User: The target is a HAD-IA family hydrolase from Eubacteriaceae.

Target sequence: MSEIKGVVFDMDGVIIDSEPTHFECNIRTLMDFNVISTYSDFEKYVGVADHVMWASIISENNLDTTVEKIIEKQDQHREILFKKESIKAVDGTINLIKLLSEKKYKIGLASSSPRNFINMILKELEISKYFDAVVSGNEVVRSKPEPDIYIKAASQIGVEPRLCVAIEDAKNGVHAAKSAGMFTIGFKNVNSGNQDLSSAHKIIYHMNEVMEILFP

Starting minibinder: MTKKEKTLEKLEELLKDIEKLFEKFAKKGAKTPEMSEMWEQAKEKYYEVNRIYYNGDHSDEELEELYEQAKDIKKALKKLLKKVKKYEDDN

A model of the two together, with the target as the first chain:
């Protein structure tokens, strides 16, 4: 990886160990519409923007609501759940971000979450200053697995996608990053559901493995 | 199969039973303030059980406690369904 100049992070499941909290948020949201669901019902939506996910779920369940109304309920649950629980960083990710900044890599964030939630997380973890660009799923036309978010992240950090490494925990995110032309690291997070990361160029189990891939 | 694996299997079956009971009660709805409170408590216990079950590795003791909590949820939902049935028969 001698020519790599940029690293683009997913947020949920990569920076914060947050997918179970998002699953609970979604389970509570569906219960407001008298629909029972489980964590496994949401595994296929990991990395997908909320409006795409809810449009699919509304259609599949013939819910008498709109995407906007269901997101309002989701936002209420998200606010409560993330206030009640400490935000837990994924082990090693913050140290990796600091080291990459020290070594002058351009650092991007590509998250399907809304921008205000992303900003809250980056502020809470005190890592906002390390990111050269932040892209929210609400700011691109097509959600993961489409490459739009990673292409935009690469453009905003000023690095061609072929010179970027992406770090993802979800099948949809790996496909998005690969389709953007990035070298894609799949991070196996046991809390992100049973994600098929086999399309990634490398699979890792801890963030300390990333520097070995960059400097073999 | 280990004791832990067998307990996990029983817990998964129990959670599926609970899902069916939730669905059945949601179709009928709470008819009294007492039923509404019982329903809210059952939902909160279900969320807690789901969160613990899906988050991390568990000791045998933690898993047994989780299984007992799930049994309590099932019992509460069965009691709710009986109360709704009695209410419907009386009205």
């Amino acid at each position: 990886m001698s020519e790599i100049k940029g690293v683009v992070f997913d947020m949920d499941g990569v920076i914060i160990d947050s997918e179970p909290t998002h699953f609970e948020c979604n389970i509570r949201t569906l219960m407001d519409f008298n629909v029972i669901s489980t964590y496994s019902d949401f595994e296929k939506y990991v990395g997908v923007a909320d409006h795409v996910m809810w449009a699919s779920i509304i259609s599949e369940n013939n819910l008498d609501t709109t995407v906007e109304k269901i997101i309002e309920k989701q936002d209420q649950h998200r606010e409560i759940l993330f206030k009640k629980e400490s935000i837990k960083a994924v082990d090693g990710t913050i140290n990796l971000i600091k080291l990459l900044s020290e070594k002058k890599y351009k650092i991007g964030l590509a998250s399907s979450s809304p921008r205000n939630f992303i900003n809250m997380i980056l502020k809470e973890l005190e890592i906002s200053k390390y990111f050269d660009a932040v892209v929210s799923g609400n700011e691109v036309v097509r959600s993961k697995p489409e490459p739009d978010i990673y292409i935009k992240a690469a453009s905003q950090i000023g690095v061609e996608p072929r010179l970027c490494v992406a770090i993802e925990d979800a099948k949809n995110g790996v496909h998005a990053a690969k389709s953007a032309g990035m070298f894609t690291i799949g991070f196996k997070n046991v809390n992100s559901g049973n994600q098929d990361l086999s399309s990634a160029h490398k699979i890792i189990y801890h963030m300390n493995e990333v520097m070995e891939i960059l400097f073999p | 199969m280990t004791k832990k694996e067998k307990t996990l299997e029983k817990l998964e079956e129990l959670l599926k039973d609970i899902e069916k009971l939730f669905e059945k009660f949601a179709k009928k709805g709470a008819k009294t303030p007492e039923m509404s409170e019982m329903w809210e408590q059952a939902k909160e216990k279900y969320y807690e059980v789901n969160r613990i079950y899906y988050n991390g590795d568990h000791s045998d003791e933690e898993l047994e406690e989780l299984y007992e909590q799930a049994k309590d949820i099932k019992k509460a939902l069965k009691k709710l369904l009986k109360k709704v049935k009695k209410y419907e028969d009386d009205n």

Reply: Every structure and outcome here is a computational prediction, not a laboratory measurement.

User: What does the binder mutation R51Y do in the first round?

Reply: Arg51, on the binder's second helix, forms a salt bridge with target Glu24 and lies near the like charge of target Arg28. With tyrosine there, predicted affinity falls sharply. The variant has no reliable placement on the target, which suggests that the salt bridge is worth more than any relief from repulsion.

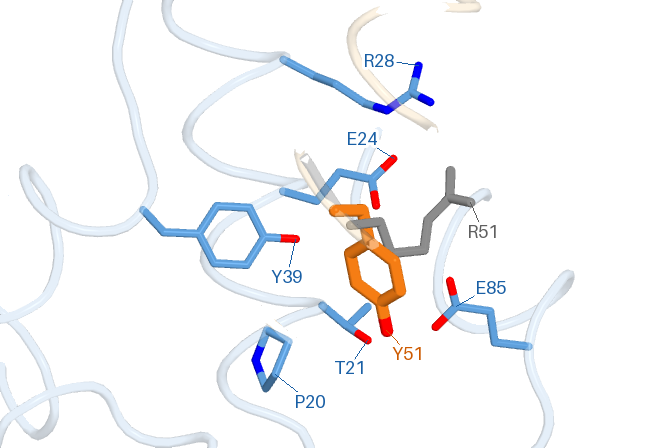
R51Y overlaid on the parent's pose, with the old side chain gray, the new one orange, and target Pro20, Thr21, Glu24, Arg28, Tyr39 and Glu85 blue. Here and below, any dashes link polar atoms that lie close in one sampled model; the description keeps to bonds found in a majority of the models.

User: What about F22Y with Y46F?

Reply: Phe22 on helix 1 rests against target Met31 and Ile36, while Tyr46 on helix 2 hydrogen-bonds to the backbone of target Ser37. The pair is strongly disfavored by the calculation, leaving the binding geometry uncertain. One mutation brings a hydroxyl to a greasy patch and the other removes a hydroxyl able to hydrogen-bond, so either could be responsible.

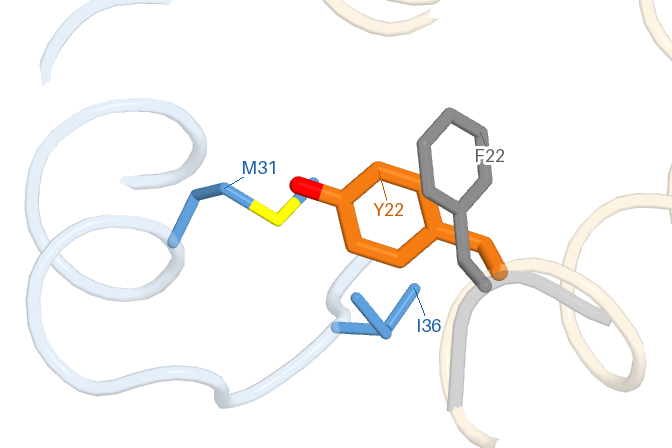
F22Y superimposed on the parent's pose, beside target Met31 and Ile36.

User: How do I73V and L81K fare?

Reply: Both residues lie on helix 3, without lasting contact with the target. The mutations are predicted to be tolerated, with no real gain, so the parent sequence stays. The new side chains also make no stable contact. Binder Tyr46 loses its hydrogen bond to target Ser37, a hint that this bond is dispensable.

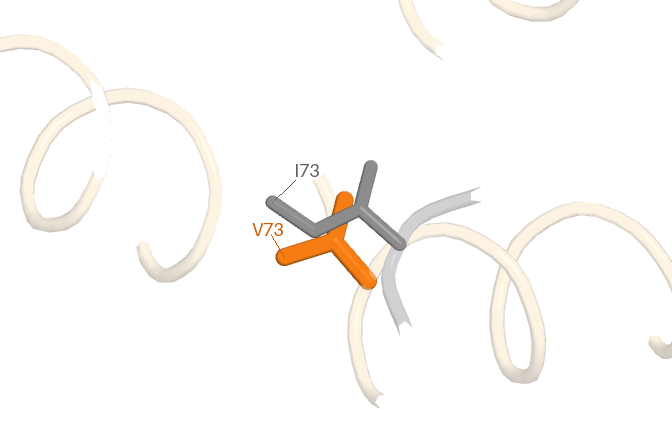
I73V, with no target residue near enough to draw.

User: And E23D?

Reply: Glu23 on helix 1 only grazes target Ile36. Aspartate is expected to reduce affinity, and the complex is no longer modelled with confidence. So light a contact does not readily explain this, although aspartate's poorer fit to helices may contribute.

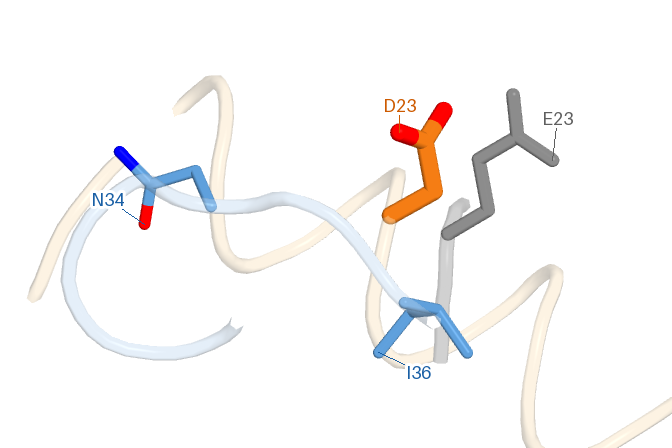
E23D near target Asn34 and Ile36.

User: What happens with A26E and R51W together?

Reply: Ala26 on helix 1 touches target Asn34, and binder Arg51 pairs with target Glu24. This combination is predicted to be very damaging, and no dependable binding mode emerges. Tryptophan cannot replace the salt bridge, which fits the R51Y result, but the added charge at position 26 may also have a cost.

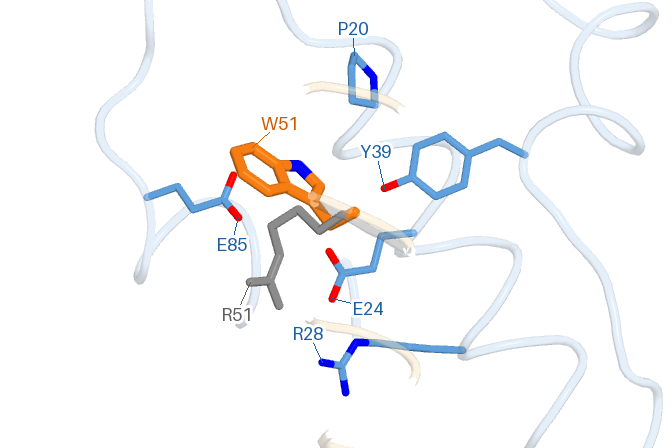
R51W laid onto the parent's pose, among target Pro20, Glu24, Arg28, Tyr39 and Glu85.

User: What do E19G and E44K do?

Reply: Glu19 on helix 1 leans on target Ile36, and Glu44 on helix 2 makes a salt bridge with target Arg28. Predicted affinity drops steeply, and the binder's placement becomes unclear. Lysine would set a positive charge against Arg28, while glycine removes a side chain and tends to loosen helices. The round cannot separate these effects.

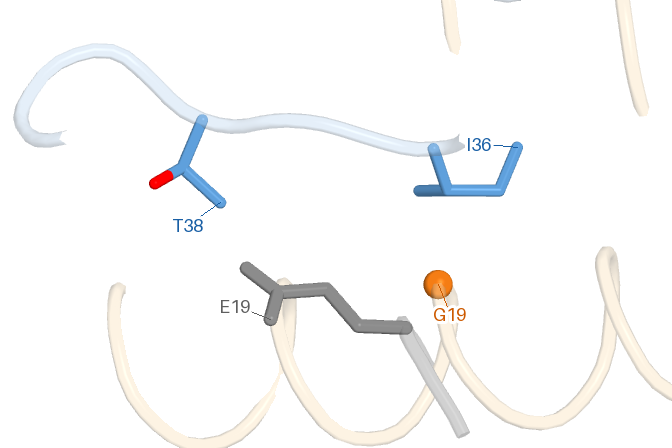
E19G beside target Ile36 and Thr38.

User: How about Y47W with R51K?

Reply: Tyr47 on helix 2 lies against target Ile27 and Arg28, one turn from binder Arg51 and its bridge to target Glu24. The calculation heavily disfavors the pair and gives no trustworthy contacts. Tryptophan may be too bulky, or lysine, despite keeping the charge, may lack arginine's reach and hydrogen-bonding geometry.

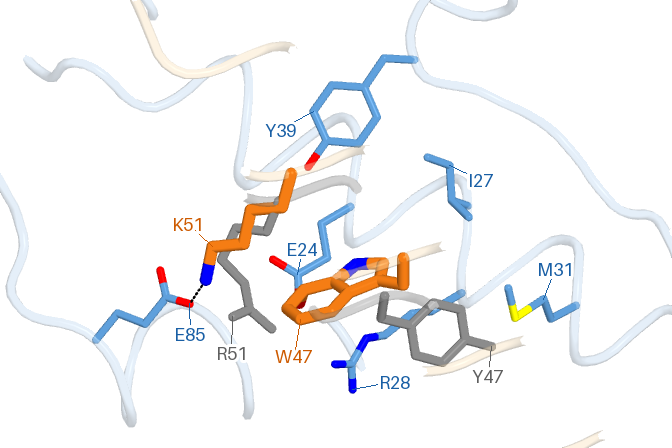
Y47W and R51K with target Glu24, Ile27, Arg28, Met31, Tyr39 and Glu85.

User: What does F22L do?

Reply: Binder Phe22 contacts target Met31 and Ile36. With leucine, predicted affinity rises sharply, and this variant becomes the parent sequence. Leu22 touches only Ile36, binder Glu23 now settles against that same residue, and binder Tyr46 gives up its hydrogen bond to target Ser37. A smaller side chain that is still hydrophobic may let helix 1 sit more snugly on this target loop.

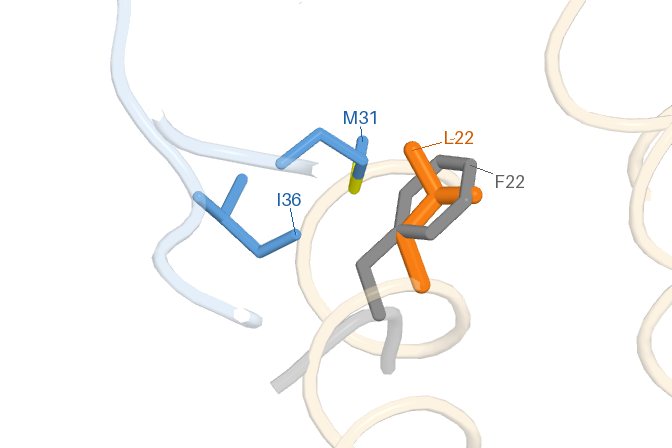
F22L next to target Met31 and Ile36.

User: And L22T with Y47P?

Reply: Binder Leu22 meets target Ile36, and binder Tyr47 now spans target Ile27, Arg28 and Met31. These mutations are expected to reduce affinity greatly, with no convincing complex predicted. Proline removes the aromatic surface and probably distorts helix 2, while threonine offers less hydrophobic contact than leucine. Both may matter.

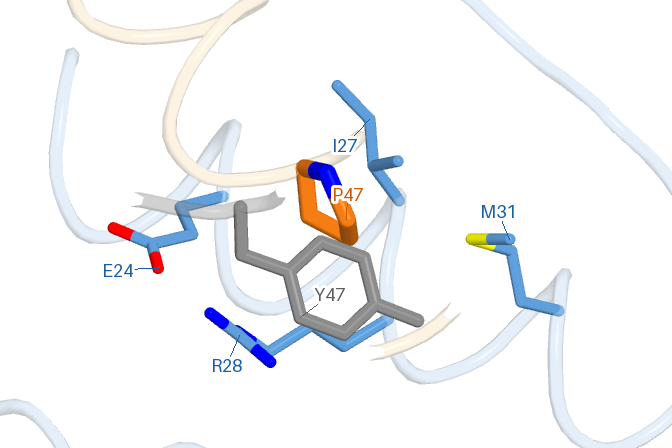
Y47P facing target Glu24, Ile27, Arg28 and Met31.

User: What comes of E44Y and Y54V?

Reply: Binder Glu44 pairs with target Arg28, and Tyr54, late in helix 2, nestles against target Pro20, Phe23 and Tyr39. Predicted affinity falls a long way, and the new contacts cannot be assigned. Likely causes are the loss of the charge pair, valine's inability to cover the space of a ring, or both.

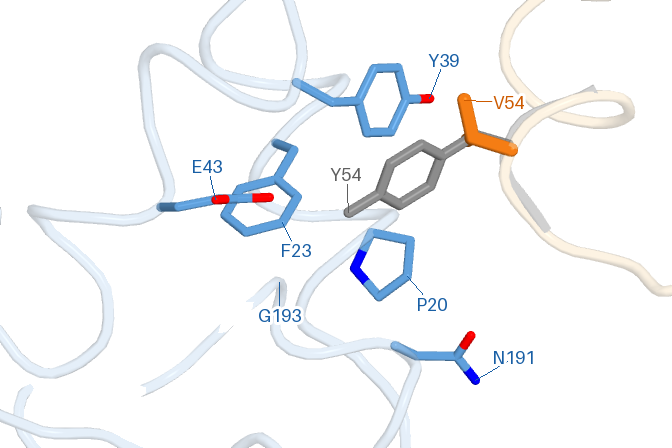
Y54V overlaid on the parent's pose, with target Pro20, Phe23, Tyr39, Glu43, Asn191 and Gly193.

User: What about E19Y with Y54L?

Reply: In this parent, binder Glu19 just brushes target Ile36 and Thr38, while binder Tyr54 sits against target Pro20, Phe23 and Tyr39. The pair is predicted to be highly damaging, and the docking is uncertain. Hydrophobicity alone may be insufficient at position 54, though the bulky Tyr19 could also be to blame.

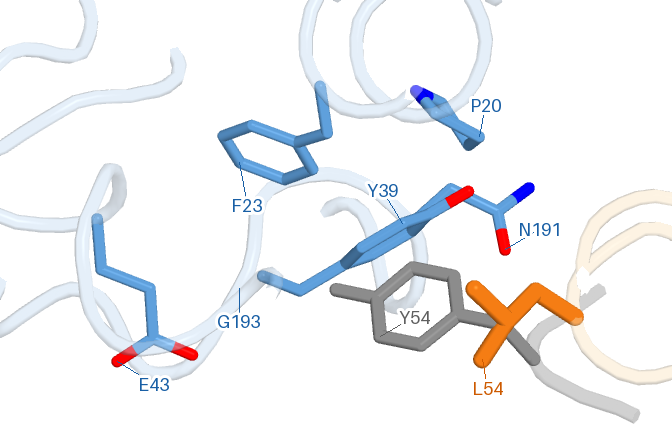
Y54L among target Pro20, Phe23, Tyr39, Glu43, Asn191 and Gly193.

User: How do A26I and N50L fare?

Reply: Binder Ala26 touches target Asn34, and Asn50 on helix 2 touches target Tyr39. The calculation favors this pair, so both mutations join F22L in the parent sequence. Ile26 reaches target Ile36 as well as Asn34, and Leu50 contacts target Ile27 as well as Tyr39. Elsewhere, binder Tyr46 picks up target Met31, and binder Tyr54 trades target Phe23 for Thr38. Broader coverage of the target's nonpolar surface is a plausible reason, although neither mutation can be credited alone.

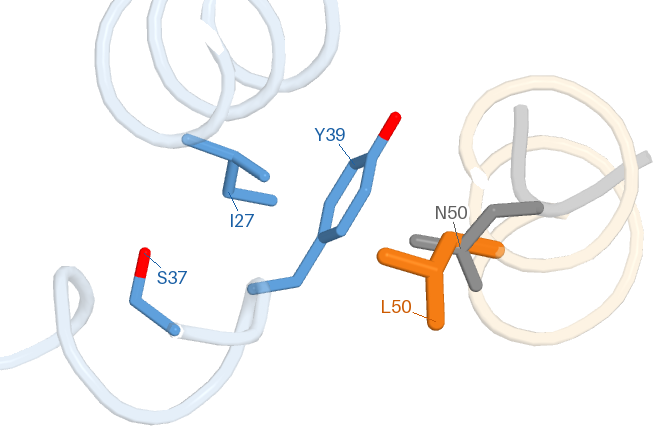
N50L with target Ile27, Ser37 and Tyr39.

User: What happens with Y54R and N55R?

Reply: Binder Tyr54 now lies against target Thr38 and Tyr39, and its neighbor Asn55 against target Pro20. A large loss of affinity is predicted, without a well-defined bound arrangement. Two long, positively charged side chains may be a poor match for a surface built around proline and tyrosine rings.

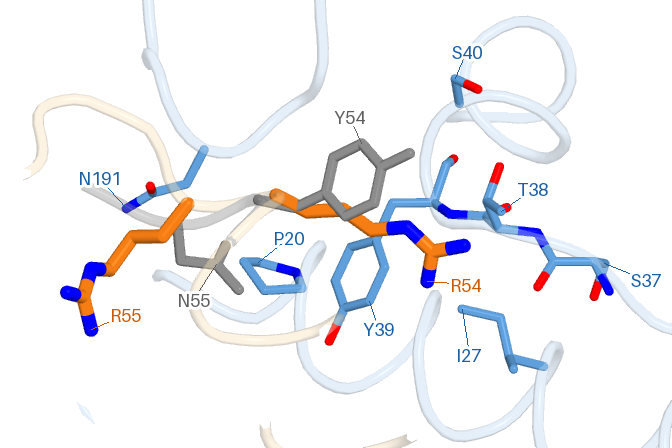
Y54R and N55R laid onto the parent's pose, with target residues including Pro20, Thr38, Tyr39 and Asn191.

User: And E44I with R51F?

Reply: Binder Glu44 and Arg51 form salt bridges with target Arg28 and Glu24, respectively. Replacing both is strongly disfavored by the calculation, which cannot place the binder reliably. Nonpolar side chains would leave those target charges without their binder partners, probably removing interactions that align helix 2.

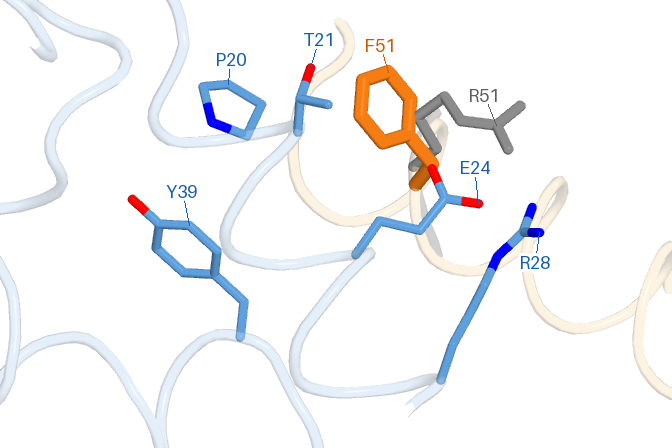
R51F near target Pro20, Thr21, Glu24, Arg28 and Tyr39.

User: What do Y53H and N55E do?

Reply: On helix 2, Tyr53 has no persistent target contact, and Asn55 touches target Pro20. Together the mutations are predicted to be advantageous, and both enter the parent sequence. His53 remains free of stable contacts, and Glu55 still touches Pro20. Binder Arg51 gains contact with target Pro20 and Tyr39, hydrogen-bonds to target Thr21, and no longer lies close to target Arg28, while binder Tyr54 leaves target Thr38. Glu55, one helical turn away, may help orient Arg51, but its effect is not isolated from that of His53.

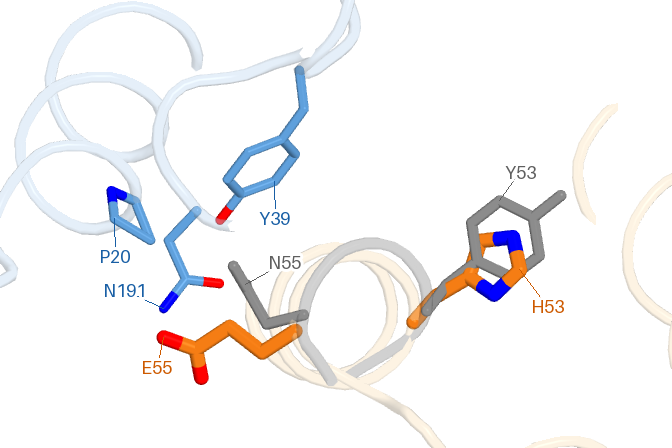
N55E and Y53H with target Pro20, Tyr39 and Asn191.

User: How about K43F?

Reply: Lys43 on helix 2 rests on target Met31. Phenylalanine is expected to reduce affinity substantially. Phe43 does reach both target Met31 and Ile36, and binder Ile26 and Trp39 gain contact with Met31. However, binder Tyr46 and Tyr47 both lose Met31, and binder Glu23 loses Ile36. The ring appears to win its own contacts by disturbing more useful packing nearby.

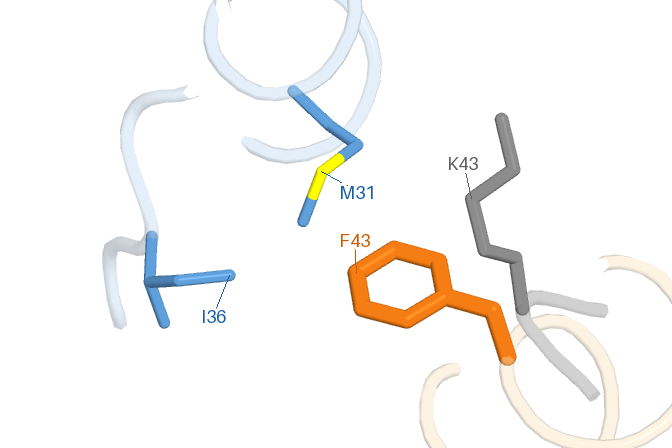
K43F beside target Met31 and Ile36.

User: What does D89E do?

Reply: Asp89, on helix 3, does not consistently touch the target. Predicted affinity is essentially unchanged, and the parent sequence is kept. Glu89 makes no lasting contact either, so keeping the same charge outside the interface presumably matters little.

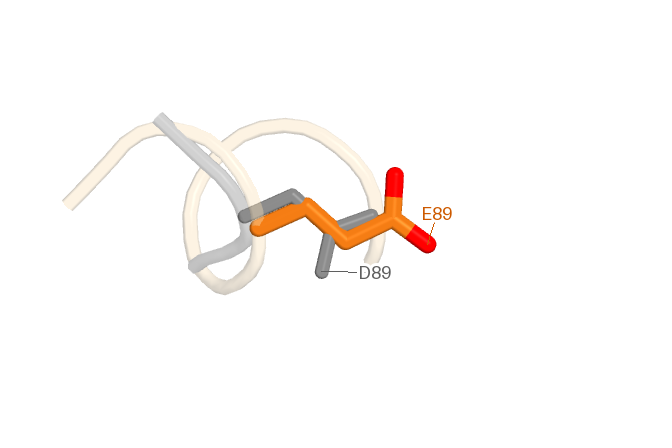
D89E, with no target residue close enough to show.

User: Which design comes out best overall?

Reply: It is the one carrying F22L, A26I, N50L, Y53H and N55E. Its predicted affinity is far above that of the starting design, and its interface is modelled with confidence.

Final sequence: MTKKEKTLEKLEELLKDIEKLLEKFIKKGAKTPEMSEMWEQAKEKYYEVLRIHYEGDHSDEELEELYEQAKDIKKALKKLLKKVKKYEDDN

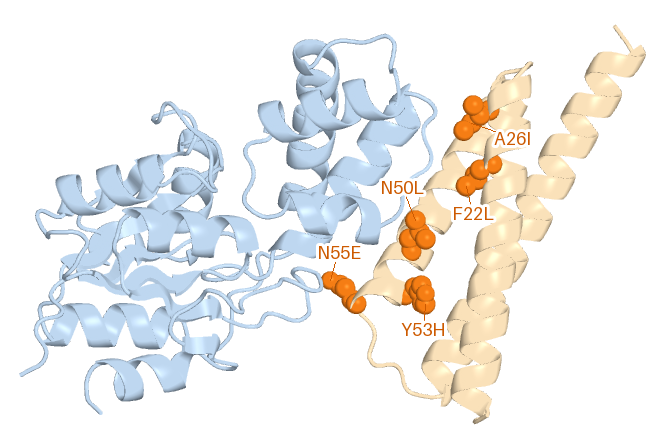
The whole final complex, with the target pale blue, the binder pale orange, and side chains that differ from the start as orange spheres.

User: What does this target want from a binder?

Reply: The predictions favor aliphatic side chains on helix 1 against the target loop around Ile36. Leucine is preferred to phenylalanine at binder position 22, the only gain traced to a single mutation. Binder Ile26, Glu19 and Glu23 complete that patch, and glutamate is favored over aspartate at position 23.

On helix 2, they favor nonpolar packing flanked by matched charges. Binder Lys43, Tyr46, Tyr47 and Leu50 together cover target Met31, Ile27 and Tyr39. Binder Glu44 pairs with target Arg28, and binder Arg51 with target Glu24 and Glu85. Every variant replacing Arg51 is strongly disfavored, though only R51Y tests it alone. Binder Tyr54 fits against target Pro20, Phe23, Tyr39 and Asn191 and hydrogen-bonds to the backbones of Asn191 and Gly193, suggesting a use for both its ring and its hydroxyl. Beside it, His53 and Glu55 are favored as a pair.

The predictions argue against phenylalanine at position 43. They also disfavor removing either charge pair, replacing Tyr47 or Tyr54, and putting glycine or proline into the contacting helices, although most of that evidence comes from paired mutations. The changes tried on helix 3 are predicted to make little difference.